# Shaping a minibinder around a histidine on a phosphatase surface

A histidine projects from a short helix of D,D-heptose 1,7-bisphosphate phosphatase from Eubacteriales, amid prolines, glutamines and phenylalanines. This enzyme is our target, and the binder is a helical protein of 77 residues. Every structure and every effect on binding described here is computed, not measured.

Target sequence: MKAAFLDRDGTIIRDYPDALWASVSYPEFLPGAIDALKLLRRKGYHIIVVTNQYLIGEGLLSFEQYSAFSRRFEQALRLQGLAVPDIFYCPHARGAGCACCKPAPGLIHQALQMYPQIALSASIVVGDSTGDEGLAAAFSLDFYGIGFTPSRGRPVASLWEAAQLAP

Starting binder: MSREERIERVYERFLAELREVFEEEGLDEEDFKAIAEYYKSMLDYASFPFEPRELEPEEERRYVRRFIASFLRLRRR

Backbone model:
């Protein structure tokens, strides 16, 4: 079993400034993201979302608002013919010192606790920030950086390009 | 069993296996304490959809070794 650990915001769906998130009702998929998810599944990757949701702990987004948006994200994926991925998220404020805010490894450890058969050596991380890069580094996972040149890994323009390059 | 009781059992099983690996490999006791605290923190702050489960012995050993490896990589200068 190999996994694709994917960031949500800026990778699968459009990201927004922190102050605007409470007013965002529905996800907007990035160009090529749905096709990328389908391609990764065709290549045998189990899709797992790993996302920092610090607005919850910082009080800019309620847990109910996050949950409602997350359910709409899941439904939007179903309407595109995709199985809903496992979603692991960190709700803590930045600087809280938690185990799960990327690049801290807790979100992947939550996934490994549920799926201990994941072959890490065959698994990948895709994300648009150095937090995702650091998470990948903690497990020596291949990393694809969207919109920047990572210290370790491959720069890509989109999740679609990462999906094309993934083995 | 309550979620709290399950988390406690999951933590105790992890610690038992962590101790065995540390004894086998002769690893630093300060790292044992730090890893145990880090794992407890992960369980205490885990988000609602994550429900930790009791692993089979071979799964627990694999998980513990991965946890050690990631922790040591994170600590690198």
């Amino acid at each position: 079993m190999k996994a694709a650990f994917l960031d949500r915001d800026g990778t699968i769906i459009r990201d927004y400034p922190d102050a605007l998130w409470a007013s965002v009702s529905y996800p907007e998929f990035l160009p090529g993201a749905i096709d990328a998810l389908k391609l990764l599944r065709r290549k045998g990757y189990h899709i797992i979302v790993v996302t920092n949701q610090y607005l919850i702990g910082e009080g800019l987004l309620s847990f109910e608002q996050y949950s409602a948006f997350s359910r709409r994200f899941e439904q939007a994926l179903r309407l595109q013919g995709l199985a809903v991925p496992d979603i692991f998220y960190c709700p803590h404020a930045r600087g809280a010192g938690c185990a799960c805010c990327k690049p801290a490894p807790g979100l992947i450890h939550q996934a490994l606790q549920m799926y201990p058969q994941i072959a890490l050596s065959a698994s990948i991380v895709v994300g648009d920030s150095t937090g995702d890069e650091g998470l990948a580094a903690a497990f020596s996972l291949d990393f694809y950086g969207i919109g920047f040149t990572p210290s370790r890994g491959r720069p890509v323009a989109s999740l679609w390009e990462a999906a094309q390059l993934a083995p | 069993m309550s979620r709290e009781e399950r988390i406690e059992r999951v933590y105790e099983r992890f610690l038992a296996e962590l101790r065995e690996v540390f004894e086998e490999e002769g690893l630093d006791e300060e790292d044992f304490k730090a890893i145990a605290e880090y794992y407890k923190s992960m369980l205490d702050y885990a988000s609602f959809p994550f429900e930790p489960r009791e692993l089979e012995p071979e799964e627990e050993r694999r998980y513990v070794r991965r946890f050690i490896a990631s922790f040591l990589r994170l600590r690198r200068r």

The histidine is target H109. The binder meets the site with its second and third helices and the loop between them. Mutations always refer to the binder. Each mutant is built on the reference, the best design so far, and compared with it.

## 1. Y45S

Y45, in the binder's second helix, rests against H92 in a target loop. Y45S is predicted to enhance affinity and becomes the reference. The serine only grazes target H92 and C100. Lost contact does not explain a gain, though the bulky ring may have kept the binder from settling comfortably.

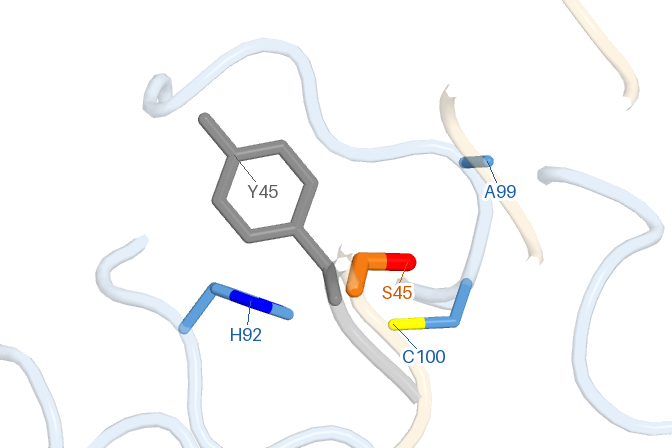
Y45S near target H92, A99 and C100, with the old side chain gray, the new one orange and target residues blue. These views use one predicted model apiece and draw its polar contacts as dashes; only those that persist from model to model count as bonds in the text.

## 2. Y38W

Y38, also in the second helix, lies against target A99 and P105 and hydrogen-bonds to the A99 backbone. The Y38W mutant is expected to bind more weakly than the reference and is dropped. Tryptophan keeps the packing but loses the bond, which suggests that the tyrosine hydroxyl matters more than extra ring surface.

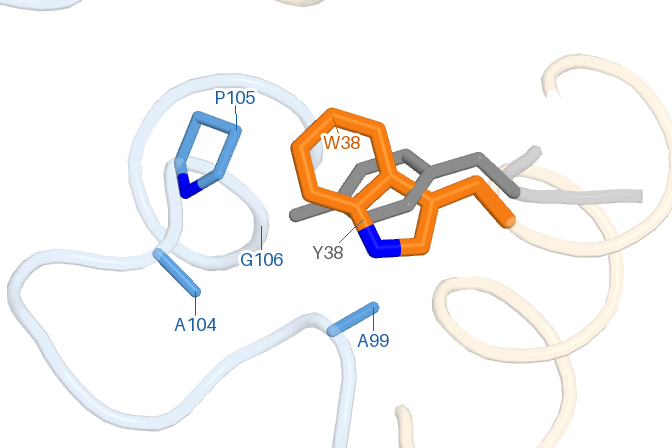
Y38W beside target A99, A104, P105 and G106.

## 3. L55Y/E59N/R66K/L74V

Loop residue L55 brushes target Q113 and P116. In the third helix, E59 lies on target P116, L74 on P105 and A138, and R66 on L112 and L120, with hydrogen bonds to the P116 and I118 backbones.

Prediction places this mutant far below the reference, and it is discarded. No reliable bound arrangement emerges. Shortening three contacting side chains may remove too much support at once, but no single mutation can be blamed.

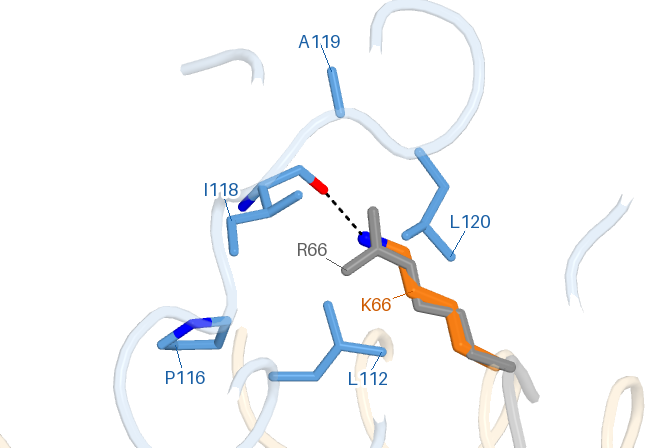
R66K with target L112, P116, I118, A119 and L120.

## 4. L74Y

L74, near the end of the third helix, touches target P105 and A138. L74Y yields a binder expected to grip about as firmly as the reference, which stays in place. The tyrosine covers target P103, A104 and P105 but leaves A138. Aromatic rings sit well on prolines, yet here one contact surface seems simply to be traded for another.

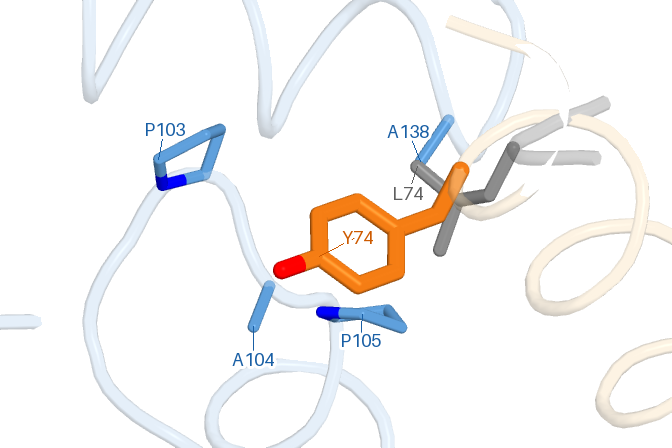
L74Y among target P103, A104, P105 and A138.

## 5. Y38F/R53K/R66A/F67I

Y38 bonds to the target A99 backbone, and R66 to the P116 and I118 backbones. Loop residue R53 lies on target P116 and bonds through its own backbone to Q113, while F67, in the third helix, leans on H109.

This combination is predicted to lower affinity and is not kept. I67 still meets target H109, and K53 keeps the Q113 bond while adding one to the M114 backbone. However, A66 hardly reaches the target, and F38 packs without a hydrogen bond. The missing hydroxyl echoes Y38W, although its share of the loss cannot be separated.

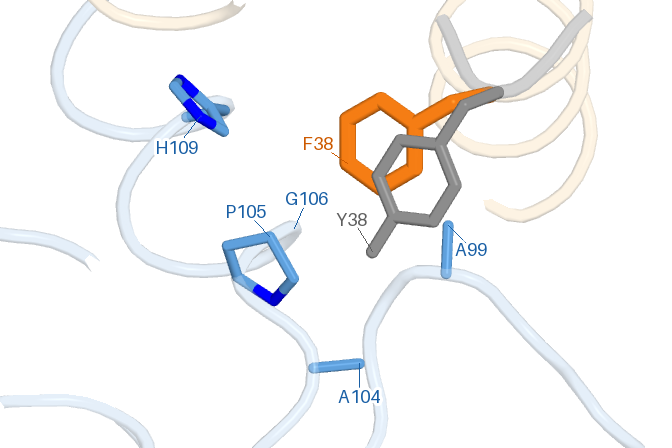
Y38F with target A99, A104, P105, G106 and H109.

## 6. F67K

The F67 ring packs against target H109. F67K is predicted to bind far more weakly than the reference and is set aside. The mutant has no dependable docked position. A likely reason is that lysine brings a charge where the histidine is better covered by a nonpolar surface, and shielding a charge from water is costly.

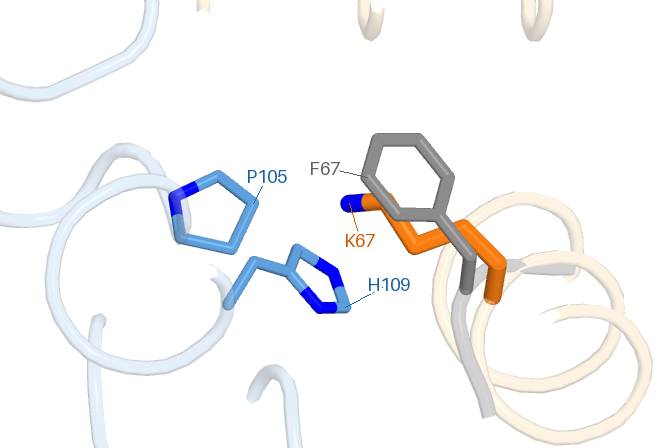
F67K, laid onto the earlier design's pose, near target P105 and H109.

## 7. E59Q

E59, early in the third helix, rests on target P116. The calculation puts E59Q level with the reference, which is retained. Glutamine makes the same contact, so the negative charge appears unimportant. Elsewhere, binder A46 and P49 gain contacts with target Q110 and I87, while binder R53 leaves P116.

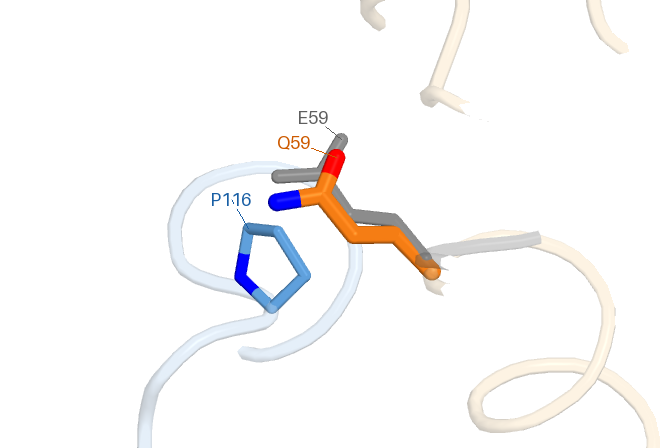
E59Q next to target P116.

## 8. R77E

R77, the binder's last residue, lightly touches target G134 and A137. R77E gives a binder predicted to hold less firmly than the reference, and it is dropped. Glutamate finds no lasting contact, and binder R73 loses its packing on target A138. The charge reversal may unsettle this end of the interface, though such faint original contacts leave the cause uncertain.

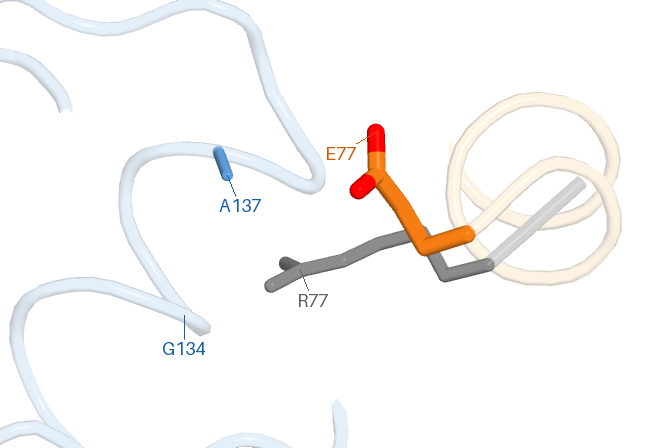
R77E near target G134 and A137.

## 9. S41D/F50A

S41, in the second helix, skims target A99. F50 reaches from the loop to target F88, Q110, Q113 and M114. S41D/F50A is computed to lower affinity and is not carried forward. D41 remains marginal, while A50 keeps target F88 and Q110 but loses Q113 and M114. Removing a ring that spans this patch is the more plausible cause, although the aspartate is not tested separately.

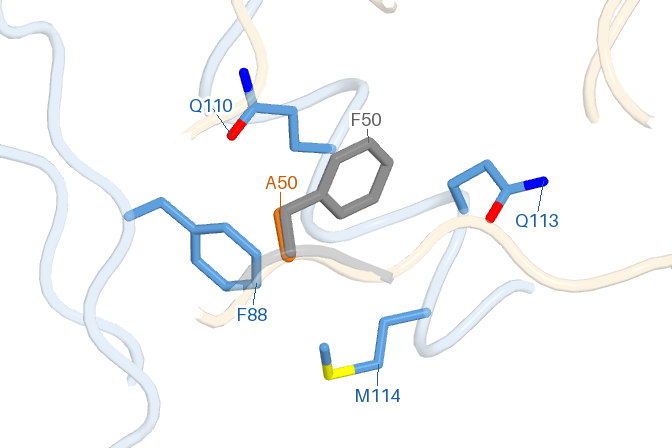
F50A facing target F88, Q110, Q113 and M114.

## 10. P49N/R53Q/R66T/L74Y

Loop residue P49 has no persistent contact, and R53 meets target Q113 and P116. R66 reaches target L112, P116, I118 and L120, and L74 touches P105 and A138.

This mutant is expected to bind more strongly, and it becomes the reference with all four mutations. N49 hydrogen-bonds to the backbone of target I87. Nearby, binder S47 gains packing on target F88 and bonds to Y89 and Q110. Q53 keeps the Q113 bond and packs on Q113 and M114, T66 lies on target F139, and Y74 again covers P103 to P105.

Replacing proline may let the loop fit the target's strand more closely, but the credit belongs to the set. L74Y alone made little difference, and the bonds of R66 are evidently dispensable in this setting.

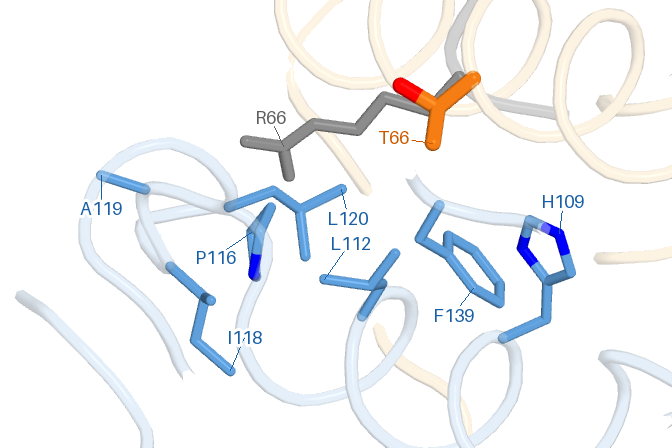
R66T with target H109, L112, P116, I118, A119, L120 and F139.

## 11. Y63F/Y74R

Binder Y63, in the third helix, packs on target H109, L112 and Q113 and hydrogen-bonds to the H109 backbone. Y74 covers target P103 to P105.

Prediction ranks Y63F/Y74R far below the reference, so it is discarded. The new phenylalanine keeps the packing but has no hydroxyl for the bond, and R74 retains only target P105. Binder S47 also loses its recently gained contacts. Either mutation, or both, may shift the whole binder.

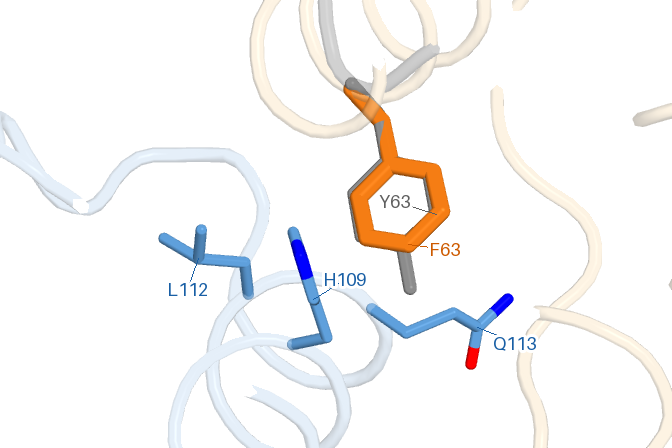
Y63F against target H109, L112 and Q113.

## 12. S45A/S70Y

S45 grazes target H92, C100 and Q110. S70, in the third helix, hydrogen-bonds to target H109 and packs on A138 and F139.

S45A/S70Y yields a binder expected to grip far less firmly, and the reference stands. A45 behaves much like serine, but Y70 loses the bond and only skims target H109 and A138. The loop also shifts, with binder N49 taking over from S47 at target F88 and Y89. Tyrosine is probably too large for position 70, though the mutations are not separated.

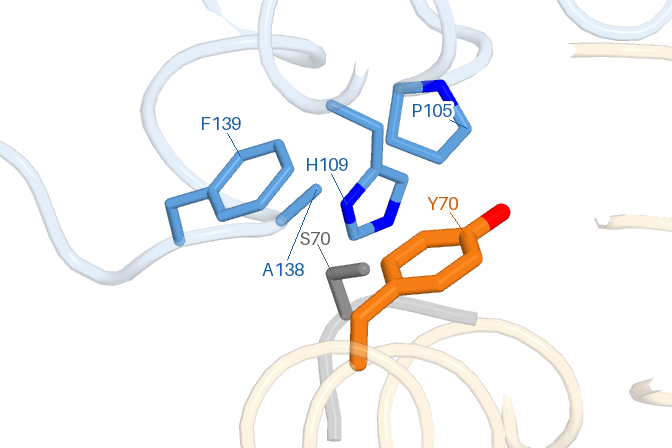
S70Y near target P105, H109, A138 and F139.

## 13. E59M/S70G

E59 lies on target P116, and S70 bonds to target H109. The pair is predicted to lower affinity sharply and is dropped. M59 keeps target P116 and adds Q117, whereas G70 makes only faint contacts, and binder S47 again loses its bonds to target Y89 and Q110.

Glycine has no hydroxyl and tends to destabilize helices. Both a larger and a smaller residue at position 70 now accompany a large loss, which points to the serine's size and hydrogen bond.

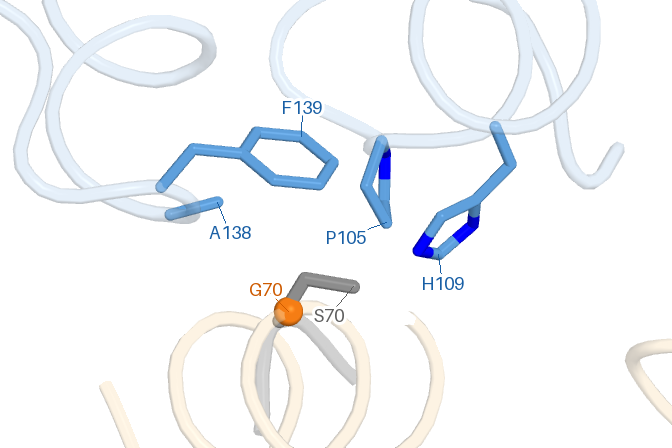
S70G near target P105, H109, A138 and F139.

## 14. F67L/R77Q

F67 leans on target H109, and R77 brushes target G134 and A137. F67L/R77Q is predicted to bind more strongly than the reference and replaces it. Leucine preserves the nonpolar contact with H109, and Q77 packs on G134 and hydrogen-bonds to its backbone.

Binder Y38 also changes partners, giving up its bond to target A99 for bonds to H109 and the G106 backbone. The smaller leucine may make room for this, but the gain could come from either mutation.

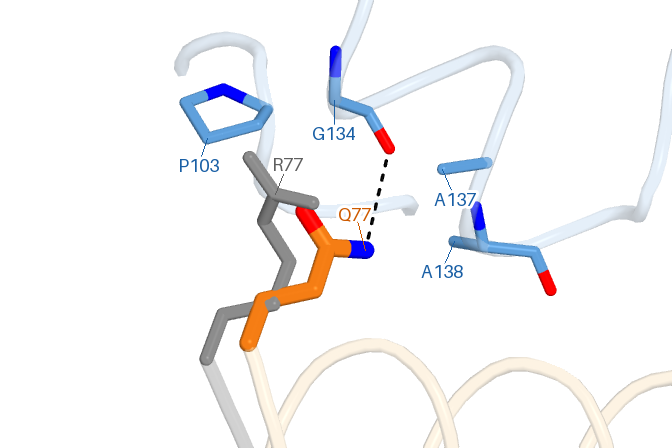
R77Q with target P103, G134, A137 and A138.

## 15. F48W/N49G/L67E/R73D

In the loop, F48 lightly touches target F63 and Y89, and N49 bonds to the target I87 backbone. In the third helix, L67 covers target H109, while R73 packs on A138 and bonds to its backbone.

The calculation places this mutant far below the reference, and it is discarded. It yields no trustworthy complex. The charge at position 67 recalls F67K, but glycine and aspartate also lack the side-chain donors of N49 and R73, so several causes are plausible.

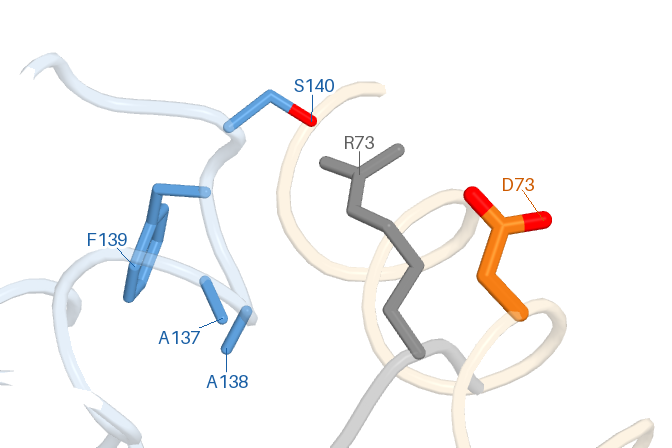
R73D, laid onto the earlier design's pose, near target A137, A138, F139 and S140.

## 16. F48V/E51V

F48 skims target F63 and Y89, and E51, in the same loop, skims target Q113 and M114. F48V/E51V gives a binder predicted to grip about as firmly as the reference and is not adopted. V48 packs on target F63 and V51 on M114. These small nonpolar contacts probably lie too near the rim to add much.

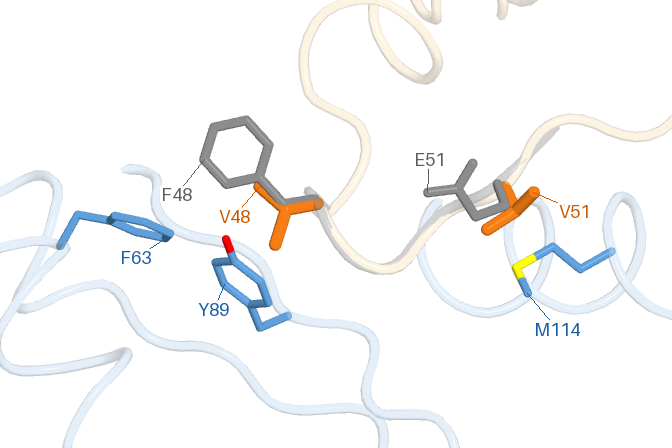
F48V and E51V with target F63, Y89 and M114.

## What the target asks of a binder

The best design is mutant 14, which carries Y45S/P49N/R53Q/R66T/F67L/L74Y/R77Q. It is predicted to bind far better than the starting design, and its interface is modelled with confidence.

Final binder: MSREERIERVYERFLAELREVFEEEGLDEEDFKAIAEYYKSMLDSASFNFEPQELEPEEERRYVRTLIASFLRYRRQ

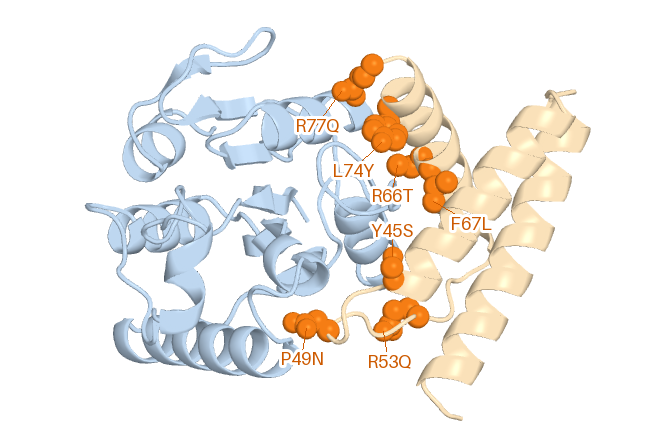
The final complex, with the target pale blue, the binder pale orange and side chains that differ from the start as orange spheres.

The predictions favor surrounding target H109 with hydrogen-bonding groups and nonpolar cover. On the binder, that means tyrosines at 38 and 63, a small serine at 70 and a nonpolar residue such as leucine at 67. They also favor F50 across target F88 and M114, with S47 and N49 bonding to the backbone of the neighboring target strand.

Toward the edges, the preferred design has a small residue at 45, glutamine at 53, threonine at 66 against target F139, and leucine or tyrosine at 74 over target P105. R73 and Q77 bond to the target backbone at A138 and G134. Binder positions 48, 51 and 59 appear to tolerate some change.

The predictions argue against charge at 67, tryptophan at 38 and glutamate at 77. Less certainly, because the evidence comes from combined mutations, they also disfavor removing the hydroxyl at 38 or 63, trimming F50, and making position 70 either bulky or glycine.